User: What chemical problem does this site on a transcriptional repressor from Candidatus Roizmanbacteria pose for a nanobody?

Target: MTKIGYRFTRPRRLIFEVLEQHIKPVSTQDIFQFLKKRNKYIDLTSIYRTLDLMKKATIVNEIEFGDGKKRYELVKGKNHHHHLVCKNCGDVEDIEIREEKLMKALKIETDFKIEKHTLEFFGLCDKCK

Starting nanobody: QVQLQESGGGLVQAGGSLRLSCAASERISSFPVMGWFRQGPGKEREFAAAIVLFPGTTYYADSVKGRFTISRDNDKNTVYLQMNSLKPDDTAVYYCAAARKYVRGYYYKPGFYDYWGQGTQVTVSS

Structure prediction before any mutation:
Amino acid sequence: MTKIGYRFTRPRRLIFEVLEQHIKPVSTQDIFQFLKKRNKYIDLTSIYRTLDLMKKATIVNEIEFGDGKKRYELVKGKNHHHHLVCKNCGDVEDIEIREEKLMKALKIETDFKIEKHTLEFFGLCDKCK
Amino acid sequence: QVQLQESGGGLVQAGGSLRLSCAASERISSFPVMGWFRQGPGKEREFAAAIVLFPGTTYYADSVKGRFTISRDNDKNTVYLQMNSLKPDDTAVYYCAAARKYVRGYYYKPGFYDYWGQGTQVTVSS
């Protein structure tokens, strides 16, 4: 059989769509439930494997907030990779920070080539405060 | 040095079809995003279509949605733009572009793309 086009699996497309529709980071269980509600079943093992492939392709970021739960989001612009985390309900919000102004204010002096940073803020959301 | 080569442009009557091709000098799988842009006379370069090569999701400008289809052939290292129901307003130089990164929501920005082809002229007569 002659291969003329690139083959994509249904799990890859569906998981990408879930991530695209959800700005906030989501867990594998969240993805499973979103798909199940749409009558589109993909088992958890396939979700994990697909997210790992997307991480390796640098399309998805894997994030942990110290609660032992891994969450995933599509790669965002440099001003949009910071989060607010509610300590009570676990809600996560994306925040925009101007990276140029942040780095200038921090005045980090180093010979290190800094390639990545994250800044997370923990507190109470409007509903929990 | 990455090279992108467009082909398939030309003169076509309104209502007609053309298929543009963009051949890459390296494997297109190394580009998370590839796209097509166009520049009409006296206008700025504008987004037409993009594909996120893994998983193959496509995006279109409103002006071409339903008429244009972006696709790819990994074995030929080529991305295509099938253009149907062409209108005189589609007259433009069409450019292929490729990016080394994926960033959510950046596919329509010309400044996001790292590599550009030379362009191919599409002229749609009334």
């Amino acid at each position: 059989m002659t291969k003329i086009g690139y083959r994509f699996t249904r799990p890859r497309r569906l998981i990408f769509e879930v991530l695209e529709q959800h700005i906030k980071p989501v867990s594998t269980q969240d993805i499973f439930q979103f798909l199940k509600k749409r009558n589109k079943y993909i088992d958890l093992t396939s979700i994990y494997r697909t997210l790992d492939l997307m991480k390796k392709a640098t399309i998805v970021n894997e994030i942990e907030f110290g609660d032992g739960k891994k969450r995933y989001e599509l790669v965002k612009g440099k001003n949009h990779h910071h989060h607010l985390v509610c300590k009570n309900c676990g809600d996560v919000e994306d925040i925009e920070i101007r990276e140029e102004k942040l780095m200038k204010a921090l005045k980090i002096e180093t010979d290190f080539k800094i390639e990545k940073h994250t800044l997370e803020f923990f507190g109470l959301c409007d509903k929990c405060k | 040095q990455v090279q992108l080569q467009e082909s398939g442009g030309g003169l076509v009557q309104a209502g007609g079809s053309l298929r543009l091709s963009c051949a890459a000098s390296e494997r297109i799988s190394s580009f998370p995003v590839m796209g097509w842009f166009r520049q009409g006379p006296g206008k700025e370069r504008e987004f037409a279509a993009a594909i996120v090569l893994f998983p193959g999701t496509t995006y279109y400008a409103d002006s071409v949605k339903g008429r244009f289809t972006i696709s790819r052939d990994n074995d030929k290292n080529t991305v295509y733009l099938q253009m149907n129901s062409l209108k005189p307003d589609d007259t433009a130089v069409y450019y292929c572009a490729a990016a080394r990164k994926y960033v959510r929501g950046y596919y329509y920005k010309p400044g996001f793309y790292d590599y550009w082809g030379q362009g191919t002229q599409v002229t749609v007569s009334s």

Model: The site mixes greasy and charged groups. The target's F16, L53, M54 and I59 offer nonpolar surface, with R12, E20 and K76 nearby, so a binder has to cover the former without stranding the charges away from water. The nanobody approaches with its CDR2 and CDR3 loops, numbered here sequentially along the chain. All structures and binding effects are computed, with none measured.

User: What do P55E and R104M do to the starting design?

Model: Together they are predicted to weaken binding greatly, leaving no reliable pose. In the start, the binder's P55 in CDR2 rests on the target's R12 and F16, while R104 in CDR3 hydrogen-bonds to the backbone of target L19 and E20. Methionine cannot donate those bonds, and glutamate brings charge beside an aromatic ring. Either could be responsible, and the start remains the reference.

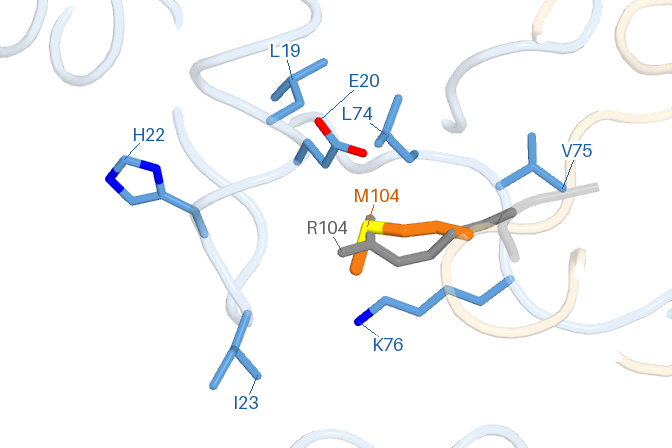
R104M near target L19, E20 and V75, with the old side chain gray, the new one orange and target residues blue. Each close-up shows one of several predicted models, with close polar atoms joined by dashes; the discussion ignores those that don't recur across predictions.

User: And F54M with Y59F, both in CDR2?

Model: This variant is computed to be unfavorable. Methionine touches the same target residues as phenylalanine did: R12, L53, M54, A57 and I59. Binder position 59, stripped of its hydroxyl, loses its hydrogen bond to target E20 and lies against F16 instead. The binder's R104 also loses its bond to L19. Those polar losses may explain the result.

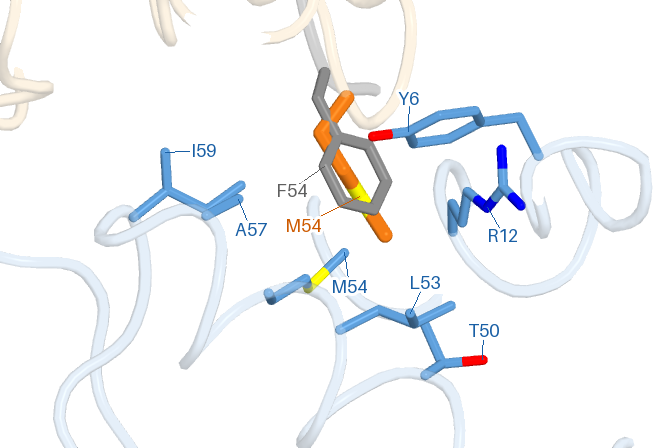
F54M among target R12, L53, M54, A57 and I59.

User: What about L53G and T57V?

Model: Binding is predicted to weaken sharply, and no dependable pose emerges. The binder's L53 has no steady target contact, but glycine there might loosen CDR2. Its T57 lies on target F16, and valine removes a hydroxyl while keeping the shape. The two effects cannot be separated.

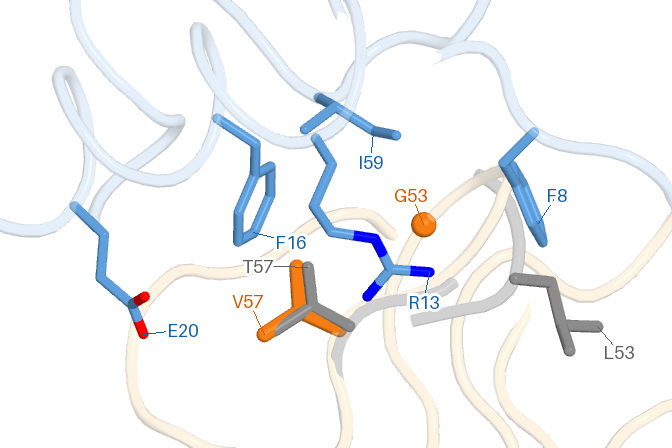
T57V and L53G laid onto the earlier pose, near target R13, F16 and E20.

User: What does F54M do alone?

Model: It is predicted to strengthen binding, and becomes the reference. Methionine keeps contact with the target's R12, L53, M54 and I59. It gains no new partner, so the contacts do not explain the benefit, though a flexible chain may fit this nonpolar patch better than a rigid ring. This also points to Y59F as the liability in the earlier pair.

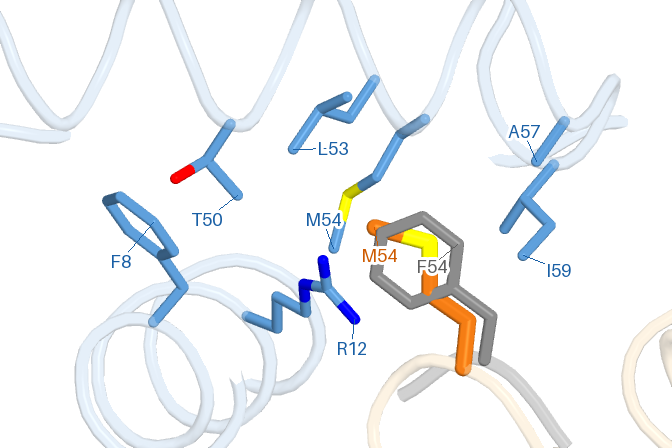
F54M beside target R12, L53, M54 and I59.

User: How does R104T fare?

Model: It is computed to be unfavorable. Threonine keeps the backbone-to-backbone hydrogen bond with target V75 and still touches L74 and K76, but loses arginine's bonds to the backbone of L19 and E20 and its contact with I23. The position seems to need a long hydrogen-bond donor that can reach the carbonyls at the end of this helix.

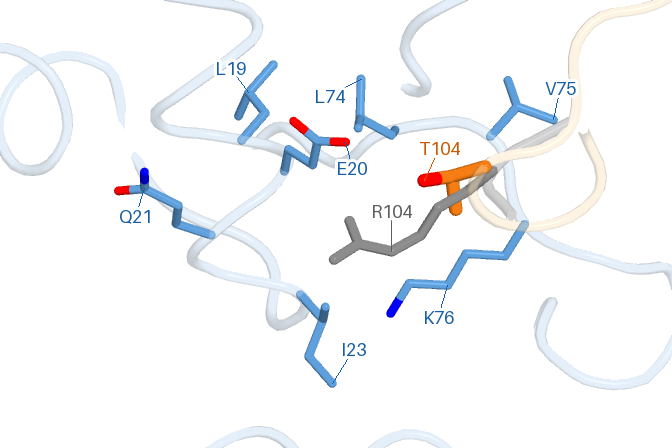
R104T near target L19, E20, L74, V75 and K76.

User: What happens with P55V and T57Y?

Model: The pair is predicted to strengthen binding and is carried forward. Valine keeps proline's contacts with target R12 and F16. Tyrosine extends along the helix to E17 and E20, where threonine touched only F16, and the binder's R104 gains a bond to the backbone of target H22. Broader coverage is a plausible cause, but neither substitution can be credited alone.

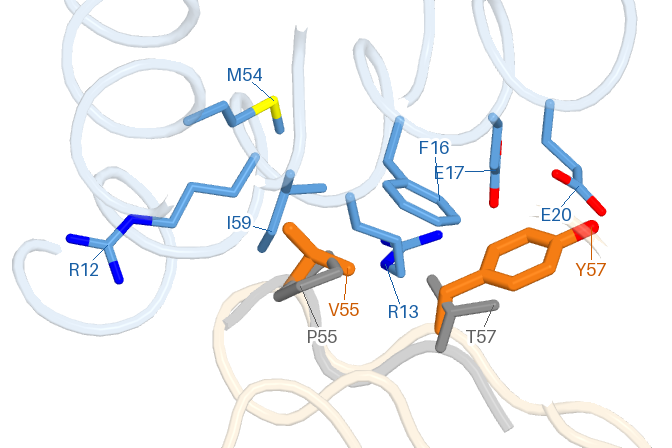
P55V and T57Y beside target R12, F16, E17 and E20.

User: And Y57H from there?

Model: Predicted binding is essentially unchanged, so tyrosine stays. Histidine still lies on target F16 and E17, and trades packing against E20 for a hydrogen bond to it. An exposed bond competes with water, which may be why it brings no net gain.

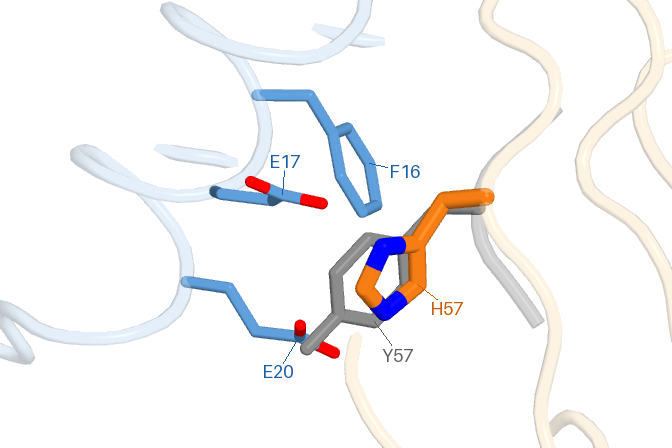
Y57H with target F16, E17 and E20.

User: What about V103T in CDR3?

Model: It is computed to be neutral, and valine is retained. Both side chains are branched, similar in size and rest against target K76. This spot apparently tolerates a hydroxyl without rewarding it.

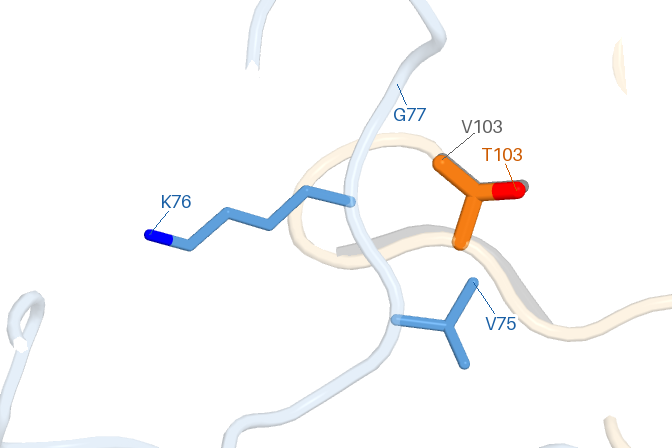
V103T beside target V75, K76 and G77.

User: How do V52L and Y102L compare with the reference?

Model: They are computed to be highly unfavorable, with no trustworthy pose. The binder's V52 touches target F16, and its Y102 spans F16, I59 and L74. A longer side chain at 52 could crowd F16, while leucine at 102 gives up a broad aromatic face. Either or both may matter.

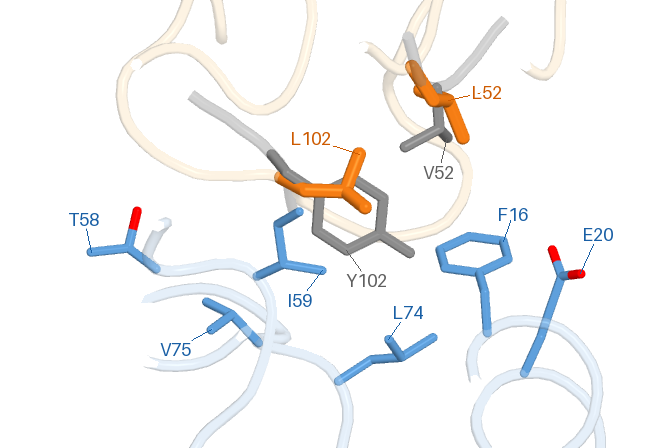
Y102L and V52L near target F16, I59 and L74.

User: And V55L with Y57I?

Model: A large weakening of binding is predicted. Leucine adds contacts with the target's M54 and I59, but isoleucine touches R13 and F16, abandoning E17 and E20. Elsewhere, the binder's V52 leaves F16, Y59 stops packing on E20, and R104 loses its bond to H22. Extra nonpolar contact at one spot seems unable to offset a poorer fit along the helix.

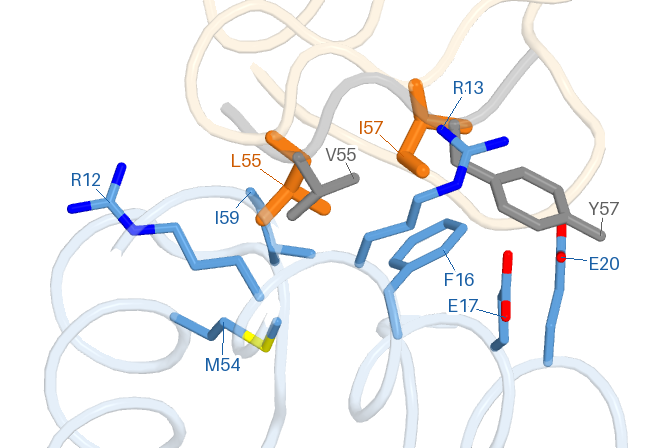
V55L and Y57I among target R13, F16, E20, M54 and I59.

User: What does Y57F do?

Model: It makes no real difference to predicted binding, and the reference stands. Phenylalanine covers target F16, E17 and E20 just as tyrosine does, suggesting that the ring does the work and the hydroxyl is dispensable here.

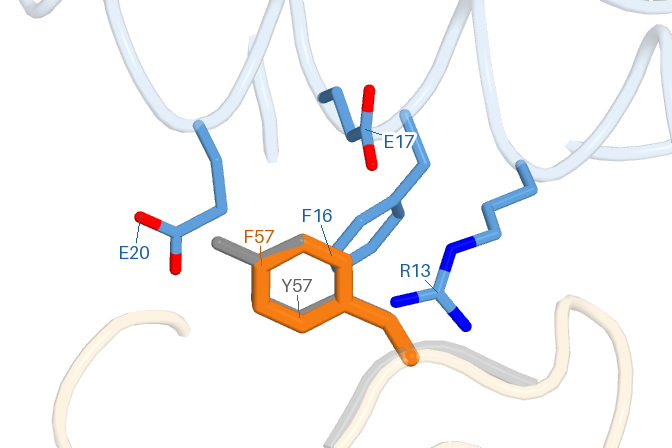
Y57F beside target F16, E17 and E20.

User: What about Y102S and V103T?

Model: This variant is predicted to weaken binding severely, and has no credible pose. V103T alone was neutral, which implicates Y102S. Serine is probably far too small to replace the ring across the target's F16, I59 and L74.

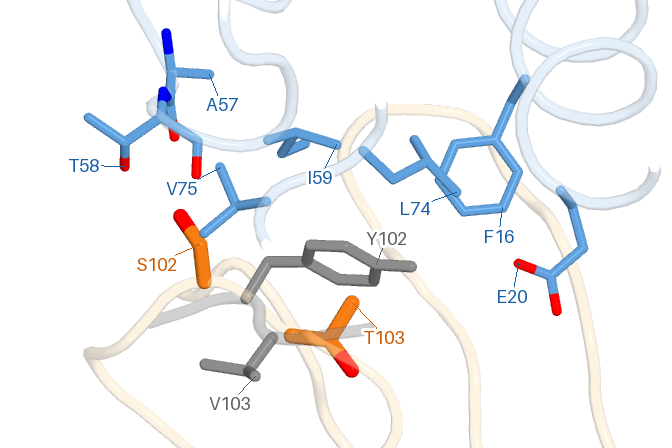
Y102S and V103T laid onto the earlier pose, near target F16, I59 and L74.

User: And M54F with V103G?

Model: The combination is computed to be strongly unfavorable. The restored phenylalanine keeps most of methionine's contacts, while glycine only grazes target V75, K76 and G77. The pose shifts: binder V55 and Y57 pick up target R13, while Y57 and Y59 lose E20. Phenylalanine was already the less favored choice at 54, and glycine may add to the cost by loosening CDR3.

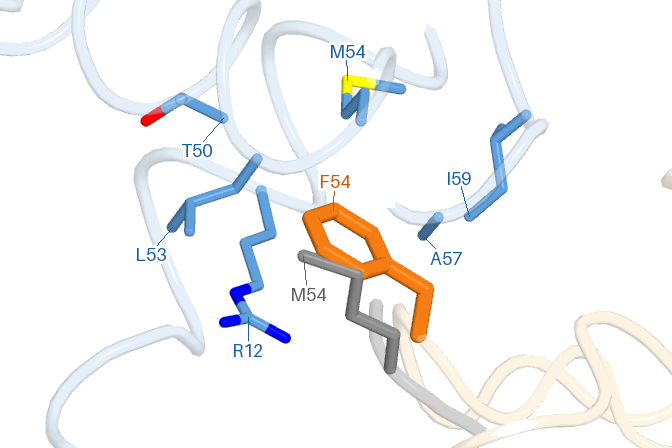
M54F among target R12, L53, M54 and I59.

User: How does Y57W fare?

Model: Predicted binding stays about level, so it is not adopted. Tryptophan covers target F16 and E17 but not E20, and binder V55 gains contact with R13. Rings of quite different sizes appear interchangeable here.

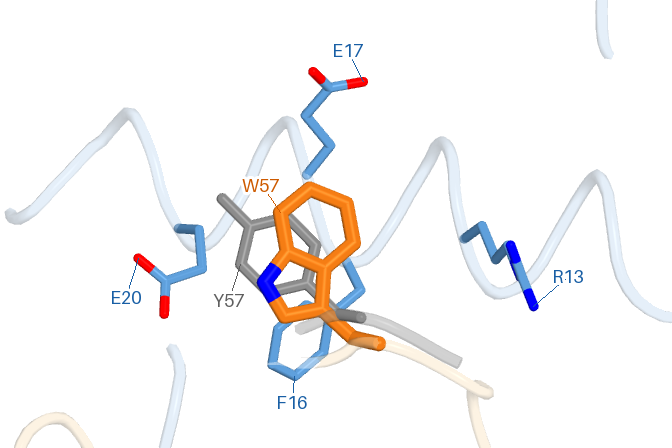
Y57W near target R13, F16, E17 and E20.

User: What happens with V55D and Y57F?

Model: They are predicted to weaken binding drastically, with no convincing pose left. Since Y57F alone was neutral, aspartate is the likely cause. The target's R12 might seem to invite an acid, but valine also lies against F16, where shedding water from a carboxylate would be costly. The earlier P55E variant fits that reading.

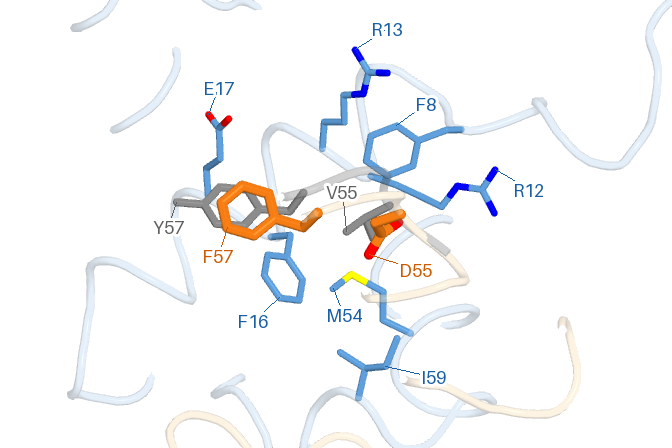
V55D and Y57F near target R12, R13, F16 and E17.

User: And V55I?

Model: Its computed effect is negligible, and valine stays. Isoleucine keeps target R12 and F16 and reaches target M54 and I59, while the binder's own M54 stops packing on R12. These changes may cancel. Leucine reached the same residues, so its earlier outcome may owe more to Y57I, although leucine's different branching could also matter.

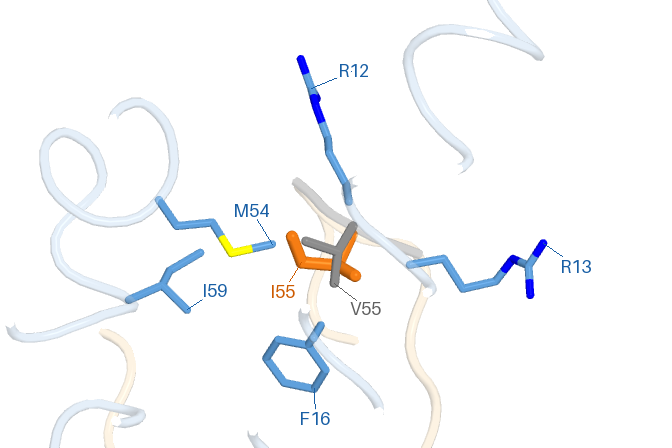
V55I among target R12, F16, M54 and I59.

User: What about P32H and G56N?

Model: This pair is computed to be favorable and becomes the reference. The binder's P32, in CDR1, had no steady target contact, whereas histidine hydrogen-bonds to the backbone of target A57 and packs against A57 and I59. Position 56 in CDR2 goes from no steady contact to brushing target T9 and R13. Histidine offers the more obvious explanation, but no variant isolates it.

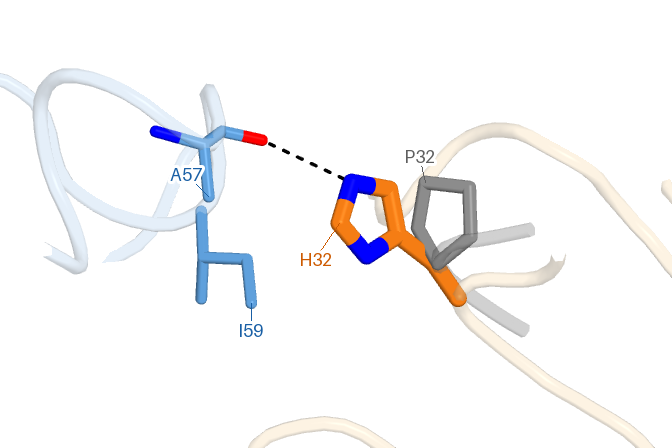
P32H beside target A57 and I59.

User: Which design is best overall?

Model: The one carrying P32H, F54M, P55V, G56N and T57Y. It has a confidently modelled interface and is predicted to bind far more strongly than the start.

Final nanobody: QVQLQESGGGLVQAGGSLRLSCAASERISSFHVMGWFRQGPGKEREFAAAIVLMVNYTYYADSVKGRFTISRDNDKNTVYLQMNSLKPDDTAVYYCAAARKYVRGYYYKPGFYDYWGQGTQVTVSS

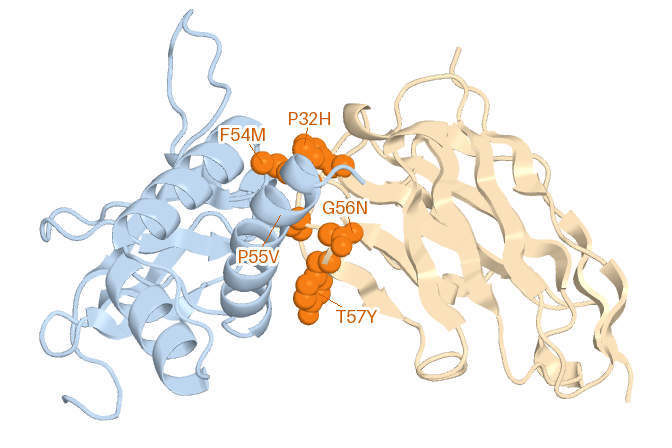
The whole final complex, with the target pale blue, the binder pale orange and side chains that differ from the start as orange spheres.

User: So what does this target want from a binder?

Model: The predictions favor nonpolar coverage around the target's F16 and I59, bordered by well-placed hydrogen bonds. On the binder, that means methionine over phenylalanine at 54, valine or isoleucine at 55, and a ring at 57, where tyrosine, phenylalanine, histidine and tryptophan perform alike. Y102 is worth keeping across target F16, I59 and L74, and position 103 accepts valine or threonine.

For polar anchors, they favor Y59 with its hydroxyl on target E20, and R104 reaching the backbone of target L19, E20 and H22. H32, introduced together with N56, adds a bond to the backbone of target A57.

They argue against an acid at 55, removing the hydroxyl at 59, and shrinking 102 or 104. Glycine at 53 or 103, leucine at 52 or 55, and valine or isoleucine at 57 also call for caution, though each appears only in an unfavorable pair, so its own share is uncertain.